# Shaping a nanobody against SKIP4

SKIP4 is an F-box/kelch-repeat protein from Arabidopsis thaliana. The site considered here is made mostly of loops and strands, and includes a stretch near the target's N-terminus.

Nothing here is measured in the lab: the structures are computed, and each effect is judged from the modelled interface.

Target sequence: MACIVEDPQRAGQSNETQIALISGVPDDISKSCLARVPREYHMAMKCVSRRWRDFVCSDEMCDYRNEFNLAESWIYALCRDISGGVFLHMLNPFSSRRSWKRINDYPYIPMREGMGFAVLGKRLFVLGGCGWLEDATDEIYCYDAAMNTWFDVVPPLSTKRCYFACETLDGKIIAIGGLGLNPNAKRTWDIYDPLTRTCKSCSDVNIVPEMEDSFVMDGRIYIRGGVGGSSTAVYSASSGIWERMDDDMASGWRGPAVVVAGDLYVLDQTFGAKLTMWCKDTRMWIHIGKLSQLVMKQPCRLVSIGNSIFVIGKDCSTVVIDVENVRKNKMNGVMVCSSIPKTWDDDIDVISCKSVAI

Starting nanobody sequence: QVQLQESGGGLVQPGGSLRLSCAASGFTFSNHEMSWVRQAPGEGREWVSAISGSGGSTYYADSVKGRFTIARDNVKNTLYLLMDSLKSDDTAVYYCARSTYWWQYSYMFDIWGQGTQVTVSS

Modelled complex:
């Protein structure tokens, strides 16, 4: 009874008296036309009228663009400056003059370490973390990439966490393990659904307190933690069960990872920066190519759009790698297609990167 | 000059009741969903309750469900929060806010009141 009082599909915005989106055109046709406009022009569309702004920013438009395969992925980097301030940079990878742009800080995220960073639809979430003299927090900050603004109030996590694995799977954010001054959280996980705030706490001796890295592949969350990445685990969403990771797969996971069309790529940092790909058929890592440290400063983060891997390093310095030939033909070799210059701001560390499709 | 002004806060014993009011001016009140948001010392903001422009739909956080009642008077342009069975956890500054966008229990507000203090002393 009590669990149904609030509508889990509740979404909306203030509405004024109805005025046609386009004079003389039925609204359903007008919406079809507006939803086909490239994302780079959406800011200008917001200036046409209140109804245009409301539609451009709506879940309806985002859902339409996804349904008709019109969504465009832009890259967002969670960054920290020299003062410890946390903020976002954004990149439109389809622009003719690609450059990172800083998103205005509101609300100002406190100086924290070990935060989660996740995407759910058109929204970016910064979760948890801890300050220098503070316990872990359950606070969440949410940025709506269609509105280009931060939510003022966001429901918190069920469990206070820092240095935890954080991934989106099946429309929910899964927060796994972590650290804090409270030792009871370290071997548990939560399934965070903003609609229900559902928490399922389980323990497993193979879950380590501090997570180094994670990725999602084939409905599974792969997690690496412990000293030197010595511990690995796999969470299967379909069964709800923790599994062992393939030992050969685990041995090559020595750097940031990204999945492109179901294939796992890792920037192996053991002896320089080598891009490798896991071949399921042979259970071997294939060497794709090497990146010069002169081009990329550690640490690096990876994000993919289509067949392109964006390698994002210090100050958001970025290299774009096309893996189409490797993916389709399983050929060795990599082509660095382009680079994107660092930001104007110096001494910016990139904590995490995600893409948002609108 | 769009304004929201809260009143009715105060000191109350556990189990007690209070009624908060929020006077709205400078906009068409009945066209807007309104919310109550609270902030305890050292804590983040917590959404408490919302009511549709017409008053036909009401929404409550689990922490206050069954104890608090949101209401509005569109003739007087006033929002209310009736708080019963108050607990020490309810101690906070309570804000009246005009919603511009919401997604589930995540909210964007464009206008805030200055807040009214509610203290539930044990």
């Amino acid at each position: 009874m009590a669990c149904i009082v609030e509508d889990p599909q509740r979404a909306g915005q203030s509405n004024e008296t109805q005025i046609a989106l386009i004079s003389g055109v039925p609204d359903d046709i007008s919406k079809s036309c507006l939803a086909r406009v490239p994302r780079e022009y959406h800011m200008a569309m917001k200036c046409v009228s209140r109804r245009w702004r409301d539609f451009v920013c709506s879940d309806e438009m985002c859902d339409y663009r996804n349904e008709f395969n019109l969504a465009e992925s832009w890259i967002y980097a969670l960054c920290r400056d020299i003062s410890g301030g946390v903020f976002l940079h954004m990149l439109n990878p389809f622009s003719s003059r690609r450059s990172w742009k800083r998103i205005n800080d509101y609300p100002y995220i406190p100086m924290r370490e070990g935060m989660g960073f996740a995407v759910l639809g058109k929204r970016l979430f910064v979760l948890g973390g801890c300050g220098w003299l503070e316990d872990a927090t359950d606070e969440i900050y949410c940025y709506d990439a269609a509105m280009n603004t931060w939510f003022d109030v966001v429901p918190p996590l069920s469990t206070k966490r820092c240095y935890f694995a954080c991934e989106t799977l099946d429309g929910k954010i899964i927060a796994i393990g972590g650290l804090g001054l409270n030792p009871n959280a370290k071997r548990t996980w939560d399934i965070y659904d903003p609609l229900t705030r559902t928490c399922k706490s389980c323990s497993d001796v193979n879950i380590v307190p501090e997570m180094e890295d994670s990725f999602v592949m084939d409905g599974r969350i792969y997690i690496r933690g412990g000293v030197g990445g010595s511990s690995t685990a796999v969470y299967s969403a379909s069964s709800g069960i923790w599994e062992r990771m393939d030992d050969d797969m685990a041995s090559g996971w020595r750097g940031p990872a990204v999945v492109v069309a179901g294939d796992l790529y890792v920037l192996d940092q053991t002896f320089g920066a080598k891009l490798t790909m896991w071949c399921k058929d042979t259970r071997m890592w294939i060497h794709i190519g090497k990146l010069s440290q002169l081009v990329m400063k550690q640490p690096c983060r990876l994000v993919s759009i289509g067949n392109s891997i964006f390698v994002i390093g210090k100050d958001c310095s970025t290299v774009v790698i096309d893996v189409e030939n490797v993916r389709k033909n399983k050929m060795n070799g990599v082509m660095v297609c382009s680079s994107i210059p660092k930001t104007w701001d110096d001494d910016i560390d990139v904590i995490s990167c995600k893409s948002v499709a609108i | 000059q769009v304004q929201l002004q809260e009143s009715g806060g105060g000191l109350v014993q556990p189990g007690g009741s209070l009624r908060l009011s929020c006077a709205a001016s400078g906009f068409t009140f009945s066209n807007h969903e309104m919310s109550w948001v609270r902030q305890a010392p050292g804590e983040g903001r917590e959404w408490v309750s919302a009511i549709s422009g017409s008053g036909g739909s009401t929404y409550y956080a689990d922490s206050v469900k069954g104890r608090f009642t949101i209401a509005r008077d569109n003739v007087k342009n006033t929002l209310y929060l009736l708080m019963d069975s108050l607990k020490s956890d309810d101690t906070a500054v309570y804000y009246c806010a005009r919603s511009t966008y919401w997604w589930q229990y995540s909210y964007m507000f464009d206008i805030w009141g200055q807040g009214t203090q509610v203290t539930v002393s044990s």

Residues are numbered sequentially along each chain, not by an antibody scheme. Each round makes one mutation in the working design, the best variant so far, and is compared with it.

## CDR1 at the rim

Round 1. Binder N31 only grazes target N15 and E16. What does N31→H do?

Prediction: Predicted affinity is about the same, and N31 stays. Histidine brushes the same residues and target S14, so this position probably lies too far out to matter much.

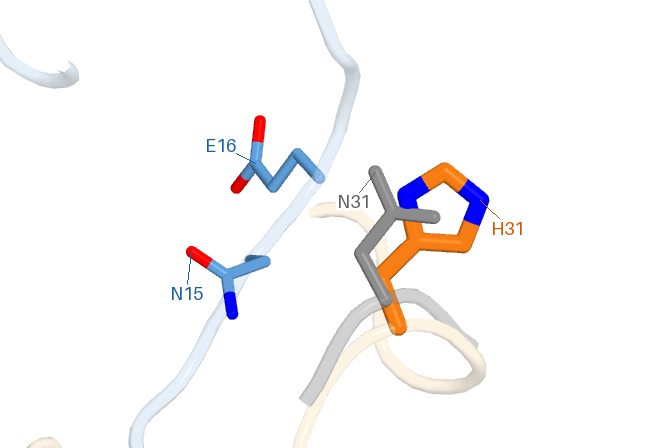
N31→H beside target N15 and E16, with the old side chain in gray, the new one in orange and target residues in blue. Dashes in these pictures mark polar contacts in a single prediction; the discussion ignores those that don't recur across predictions.

## CDR3 around target F151

Round 2. Binder S106 rests against target F151. How does S106→K fare?

Prediction: The predicted effect is strongly negative, and lysine is dropped. The nanobody has no reliable placement in the model. A likely reason is the cost of burying a charge among nonpolar side chains.

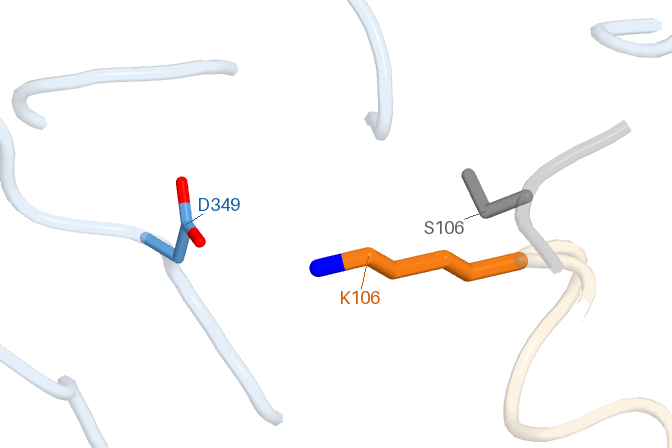
S106→K near target D349, with the old binder laid onto the new pose.

Round 3. With the same serine against target F151, what follows from S106→I?

Prediction: Predicted affinity hardly moves, so serine remains. Isoleucine touches target F125, F151 and V154, but these wider nonpolar contacts bring no net gain.

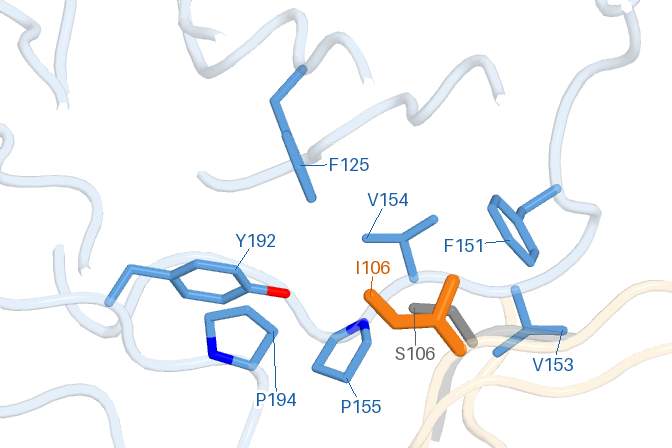
S106→I among target F125, F151, V154 and their neighbours.

Round 4. What if that serine, still touching target F151, undergoes S106→M?

Prediction: Predicted affinity is higher, and M106 enters the working design. Methionine lies against target F125, C142, F151 and V154. Its flexible, unbranched chain may fit this hydrophobic pocket better than isoleucine, which branches next to the backbone and does not reach C142.

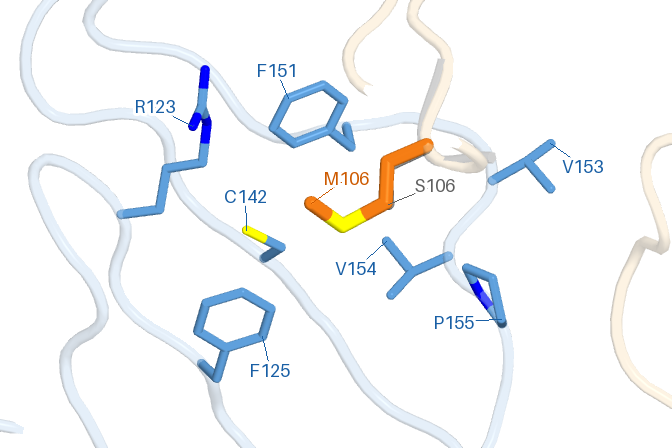
S106→M among target F125, C142, F151, V154 and their neighbours.

Round 5. Binder M108 lies across target M147, T149, W150 and F151. What comes of M108→F?

Prediction: Predicted affinity is far lower, and M108 stays. No dependable complex emerges, so contacts cannot explain the loss. Both residues are hydrophobic, which suggests that a rigid ring cannot follow this surface as methionine does.

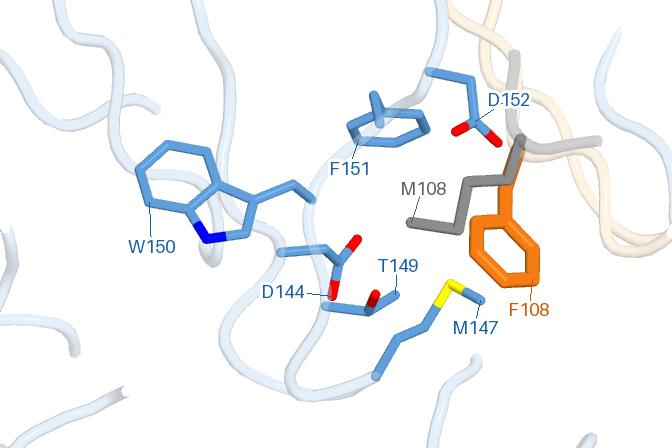
M108→F near target M147, T149, W150 and F151.

## CDR3 at target R10 and D152

Round 6. Binder Q104 touches target Q9 and L195, and hydrogen-bonds to the backbone of target R10 through both its backbone and its side chain. What is the effect of Q104→E?

Prediction: The predicted effect is strongly negative, and glutamine is retained. The model finds no convincing arrangement of the two proteins. Since glutamate is nearly the same shape, its charge or the loss of the amide's hydrogen-bond donor is the likely cause.

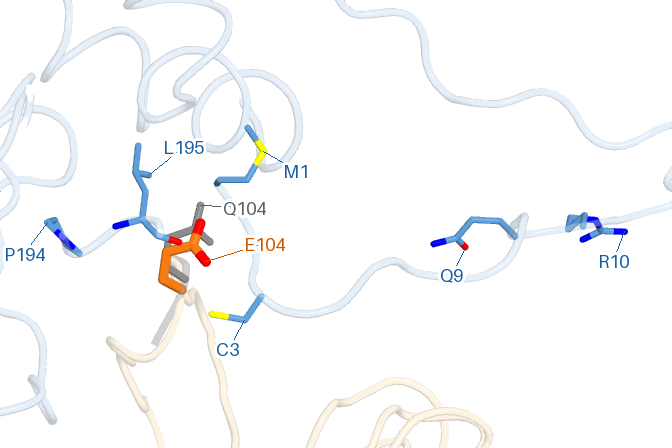
Q104→E near target Q9, R10, P194 and L195.

Round 7. Binder F109 hydrogen-bonds through its backbone to target D152. How does F109→W compare?

Prediction: Predicted affinity is much lower, so F109 remains. The complex is too uncertain for its contacts to be read, but the larger ring may crowd the base of CDR3.

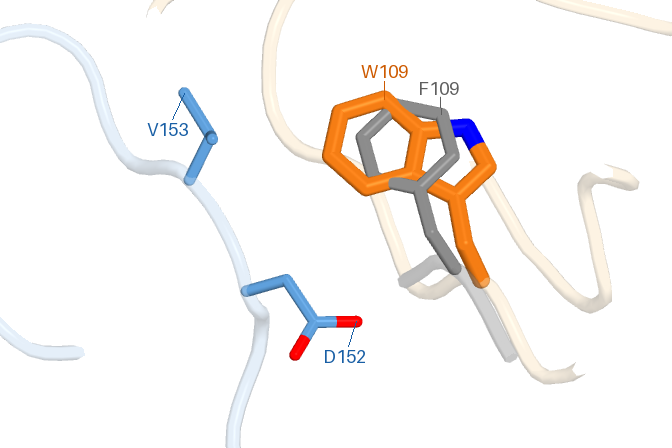
F109→W beside target D152 and V153.

Round 8. Binder Q104 still touches target Q9 and L195 and bonds to the R10 backbone. What does Q104→D bring?

Prediction: The predicted effect is negative, and the mutation is set aside. Aspartate keeps backbone hydrogen bonds with target R10 and touches P194 and L195. With both acidic residues losing ground, negative charge seems unwelcome here, perhaps because target E6 and D7 lie in the same stretch as R10.

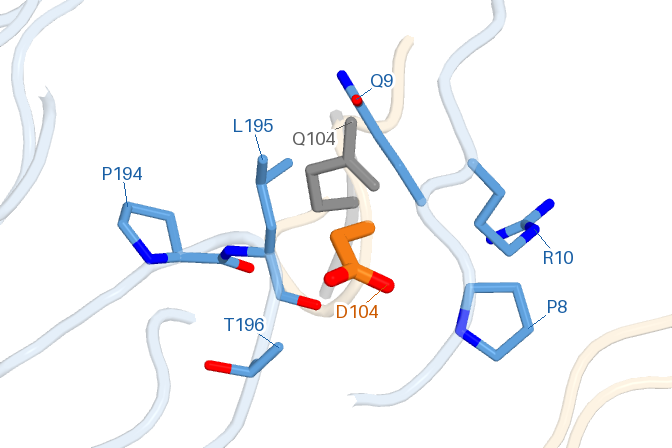
Q104→D between target P8 to R10 and P194 to T196.

Round 9. Starting from the same glutamine contacts with target Q9, R10 and L195, where does Q104→M lead?

Prediction: The predicted effect is neutral, leaving the working design as it is. Methionine touches target P8, Q9, R10, P194 and L195 and keeps the backbone pairing with R10. The extra packing may merely offset the lost side-chain hydrogen bond.

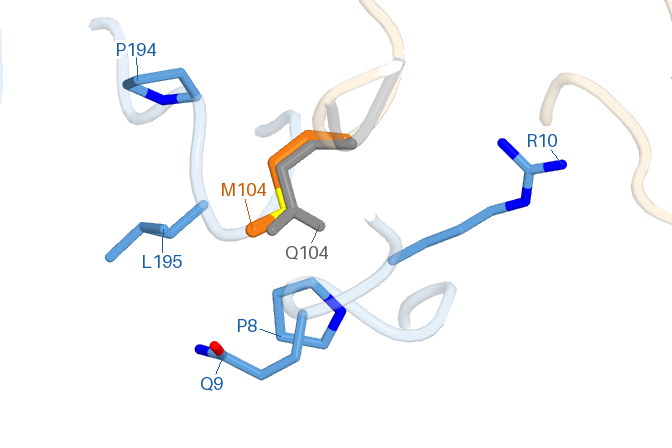
Q104→M among target P8, Q9, R10, P194 and L195.

Round 10. What happens when Q104→G removes the side chain that meets target Q9, R10 and L195?

Prediction: Predicted affinity is far higher, and G104 is carried forward. Glycine keeps backbone bonds with target R10, while neighbouring binder Y105 gains a backbone-to-backbone hydrogen bond with target P194 and a contact with T196. Glycine's small size and backbone freedom probably let the loop settle in a way that glutamine, methionine and the acidic residues do not.

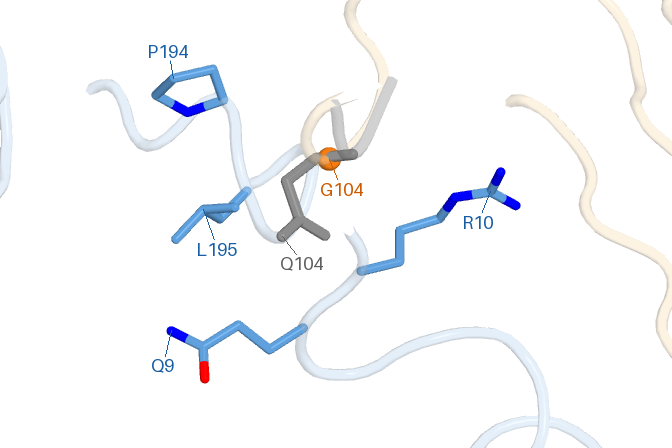
Q104→G near target Q9, R10, P194 and L195.

Round 11. Binder F109 now leans on target V153 as well as bonding to D152. What results from F109→T?

Prediction: A large negative effect is predicted, and phenylalanine is kept. Threonine touches target D152 and preserves the backbone bond, but loses V153. In the binder framework, V37 loses target V153 and W112 loses target D152, although other contacts form. Taken with the tryptophan result, this suggests that phenylalanine is the size that best supports the junction of CDR3 and framework.

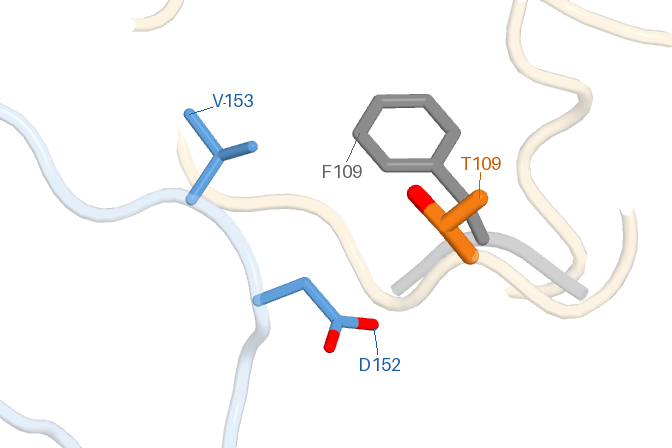
F109→T beside target D152 and V153.

## The target's N-terminal stretch and the F151 pocket

Round 12. Binder W102 spans target R10 to Q13 and pairs with the backbone of G12. What does W102→N do?

Prediction: The predicted effect is positive, and N102 joins the working design. Asparagine hydrogen-bonds to the backbone of target P8, R10 and A11, and binder G104 gains a backbone bond with target P8. This loop's exposed backbone seems better served by a small polar amide than by a broad ring.

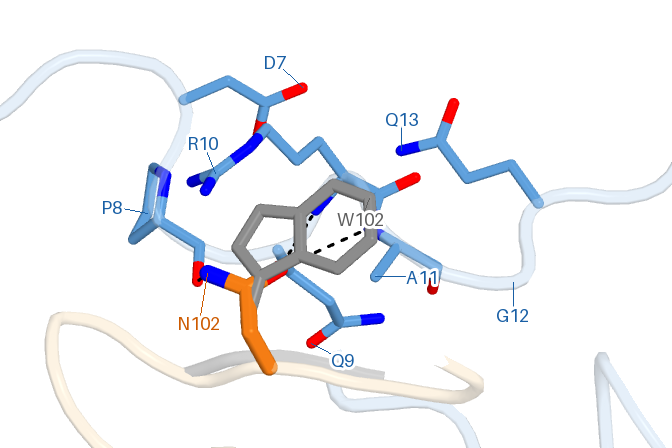
W102→N along target D7 to Q13.

Round 13. Binder T100 now makes only glancing contact with target A11 and G12. How does T100→V fare?

Prediction: Predicted affinity is lower, so threonine stays. Valine instead skims target M1, C3 and V5, while binder N102 loses its bond to target P8 and binder E33 its contact with target A11. The direct contacts explain little, but replacing the hydroxyl with a methyl may shift how the target's N-terminal stretch lies.

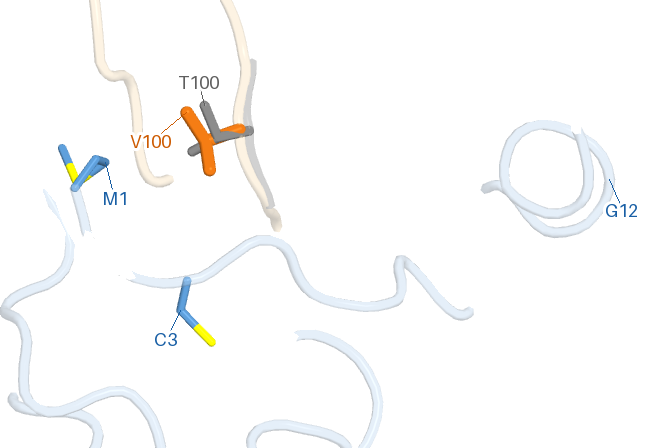
T100→V near target M1, C3 and G12.

Round 14. Binder M106 sits among target F125, C142, F151, V154 and P194. What changes with M106→L?

Prediction: Predicted affinity is essentially unchanged, and methionine is retained. Leucine reaches the same residues plus target P155, so it appears to fill the pocket about equally well.

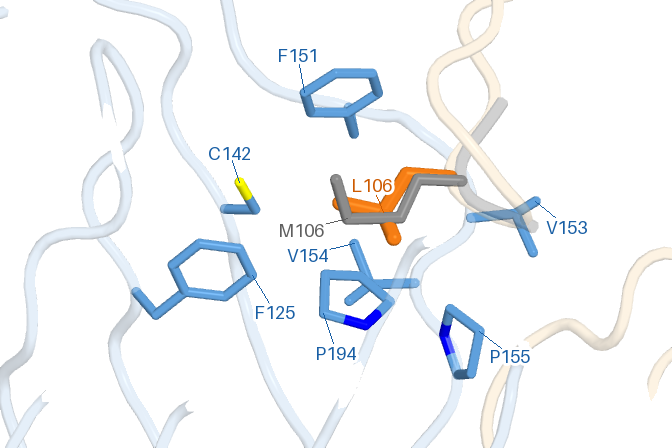
M106→L among target F125, C142, F151, V154, P155 and P194.

## The whole interface

The best design carries W102→N/Q104→G/S106→M. Its predicted affinity is far higher than that of the start, and its interface is modelled with confidence.

Final sequence: QVQLQESGGGLVQPGGSLRLSCAASGFTFSNHEMSWVRQAPGEGREWVSAISGSGGSTYYADSVKGRFTIARDNVKNTLYLLMDSLKSDDTAVYYCARSTYNWGYMYMFDIWGQGTQVTVSS

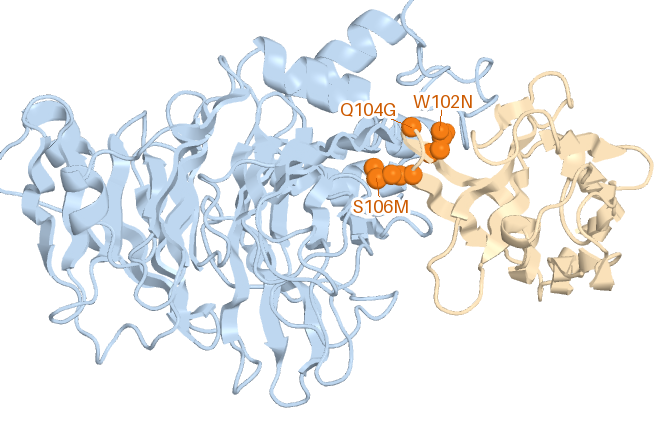
The final complex, with SKIP4 in pale blue, the nanobody in pale orange and the side chains that differ from the start as orange spheres.

In the models, CDR3 carries most of the interface. Binder Y101, W103, M106 and M108 surround target F151, binder Y105 lies along target P194 to R197, and binder Y107 pairs with the backbone of target D152 and V153. From CDR1, E33 adds a salt bridge to target R10. Of these binder positions, only 106 and 108 are varied here.

The predictions favor methionine or leucine at binder position 106 for the hydrophobic pocket, glycine at 104, and asparagine at 102 to bond with the target's backbone. They also favor keeping T100, M108 and F109. They argue against lysine at 106, acidic residues at 104, valine at 100, phenylalanine at 108, and either the larger tryptophan or the smaller threonine at 109.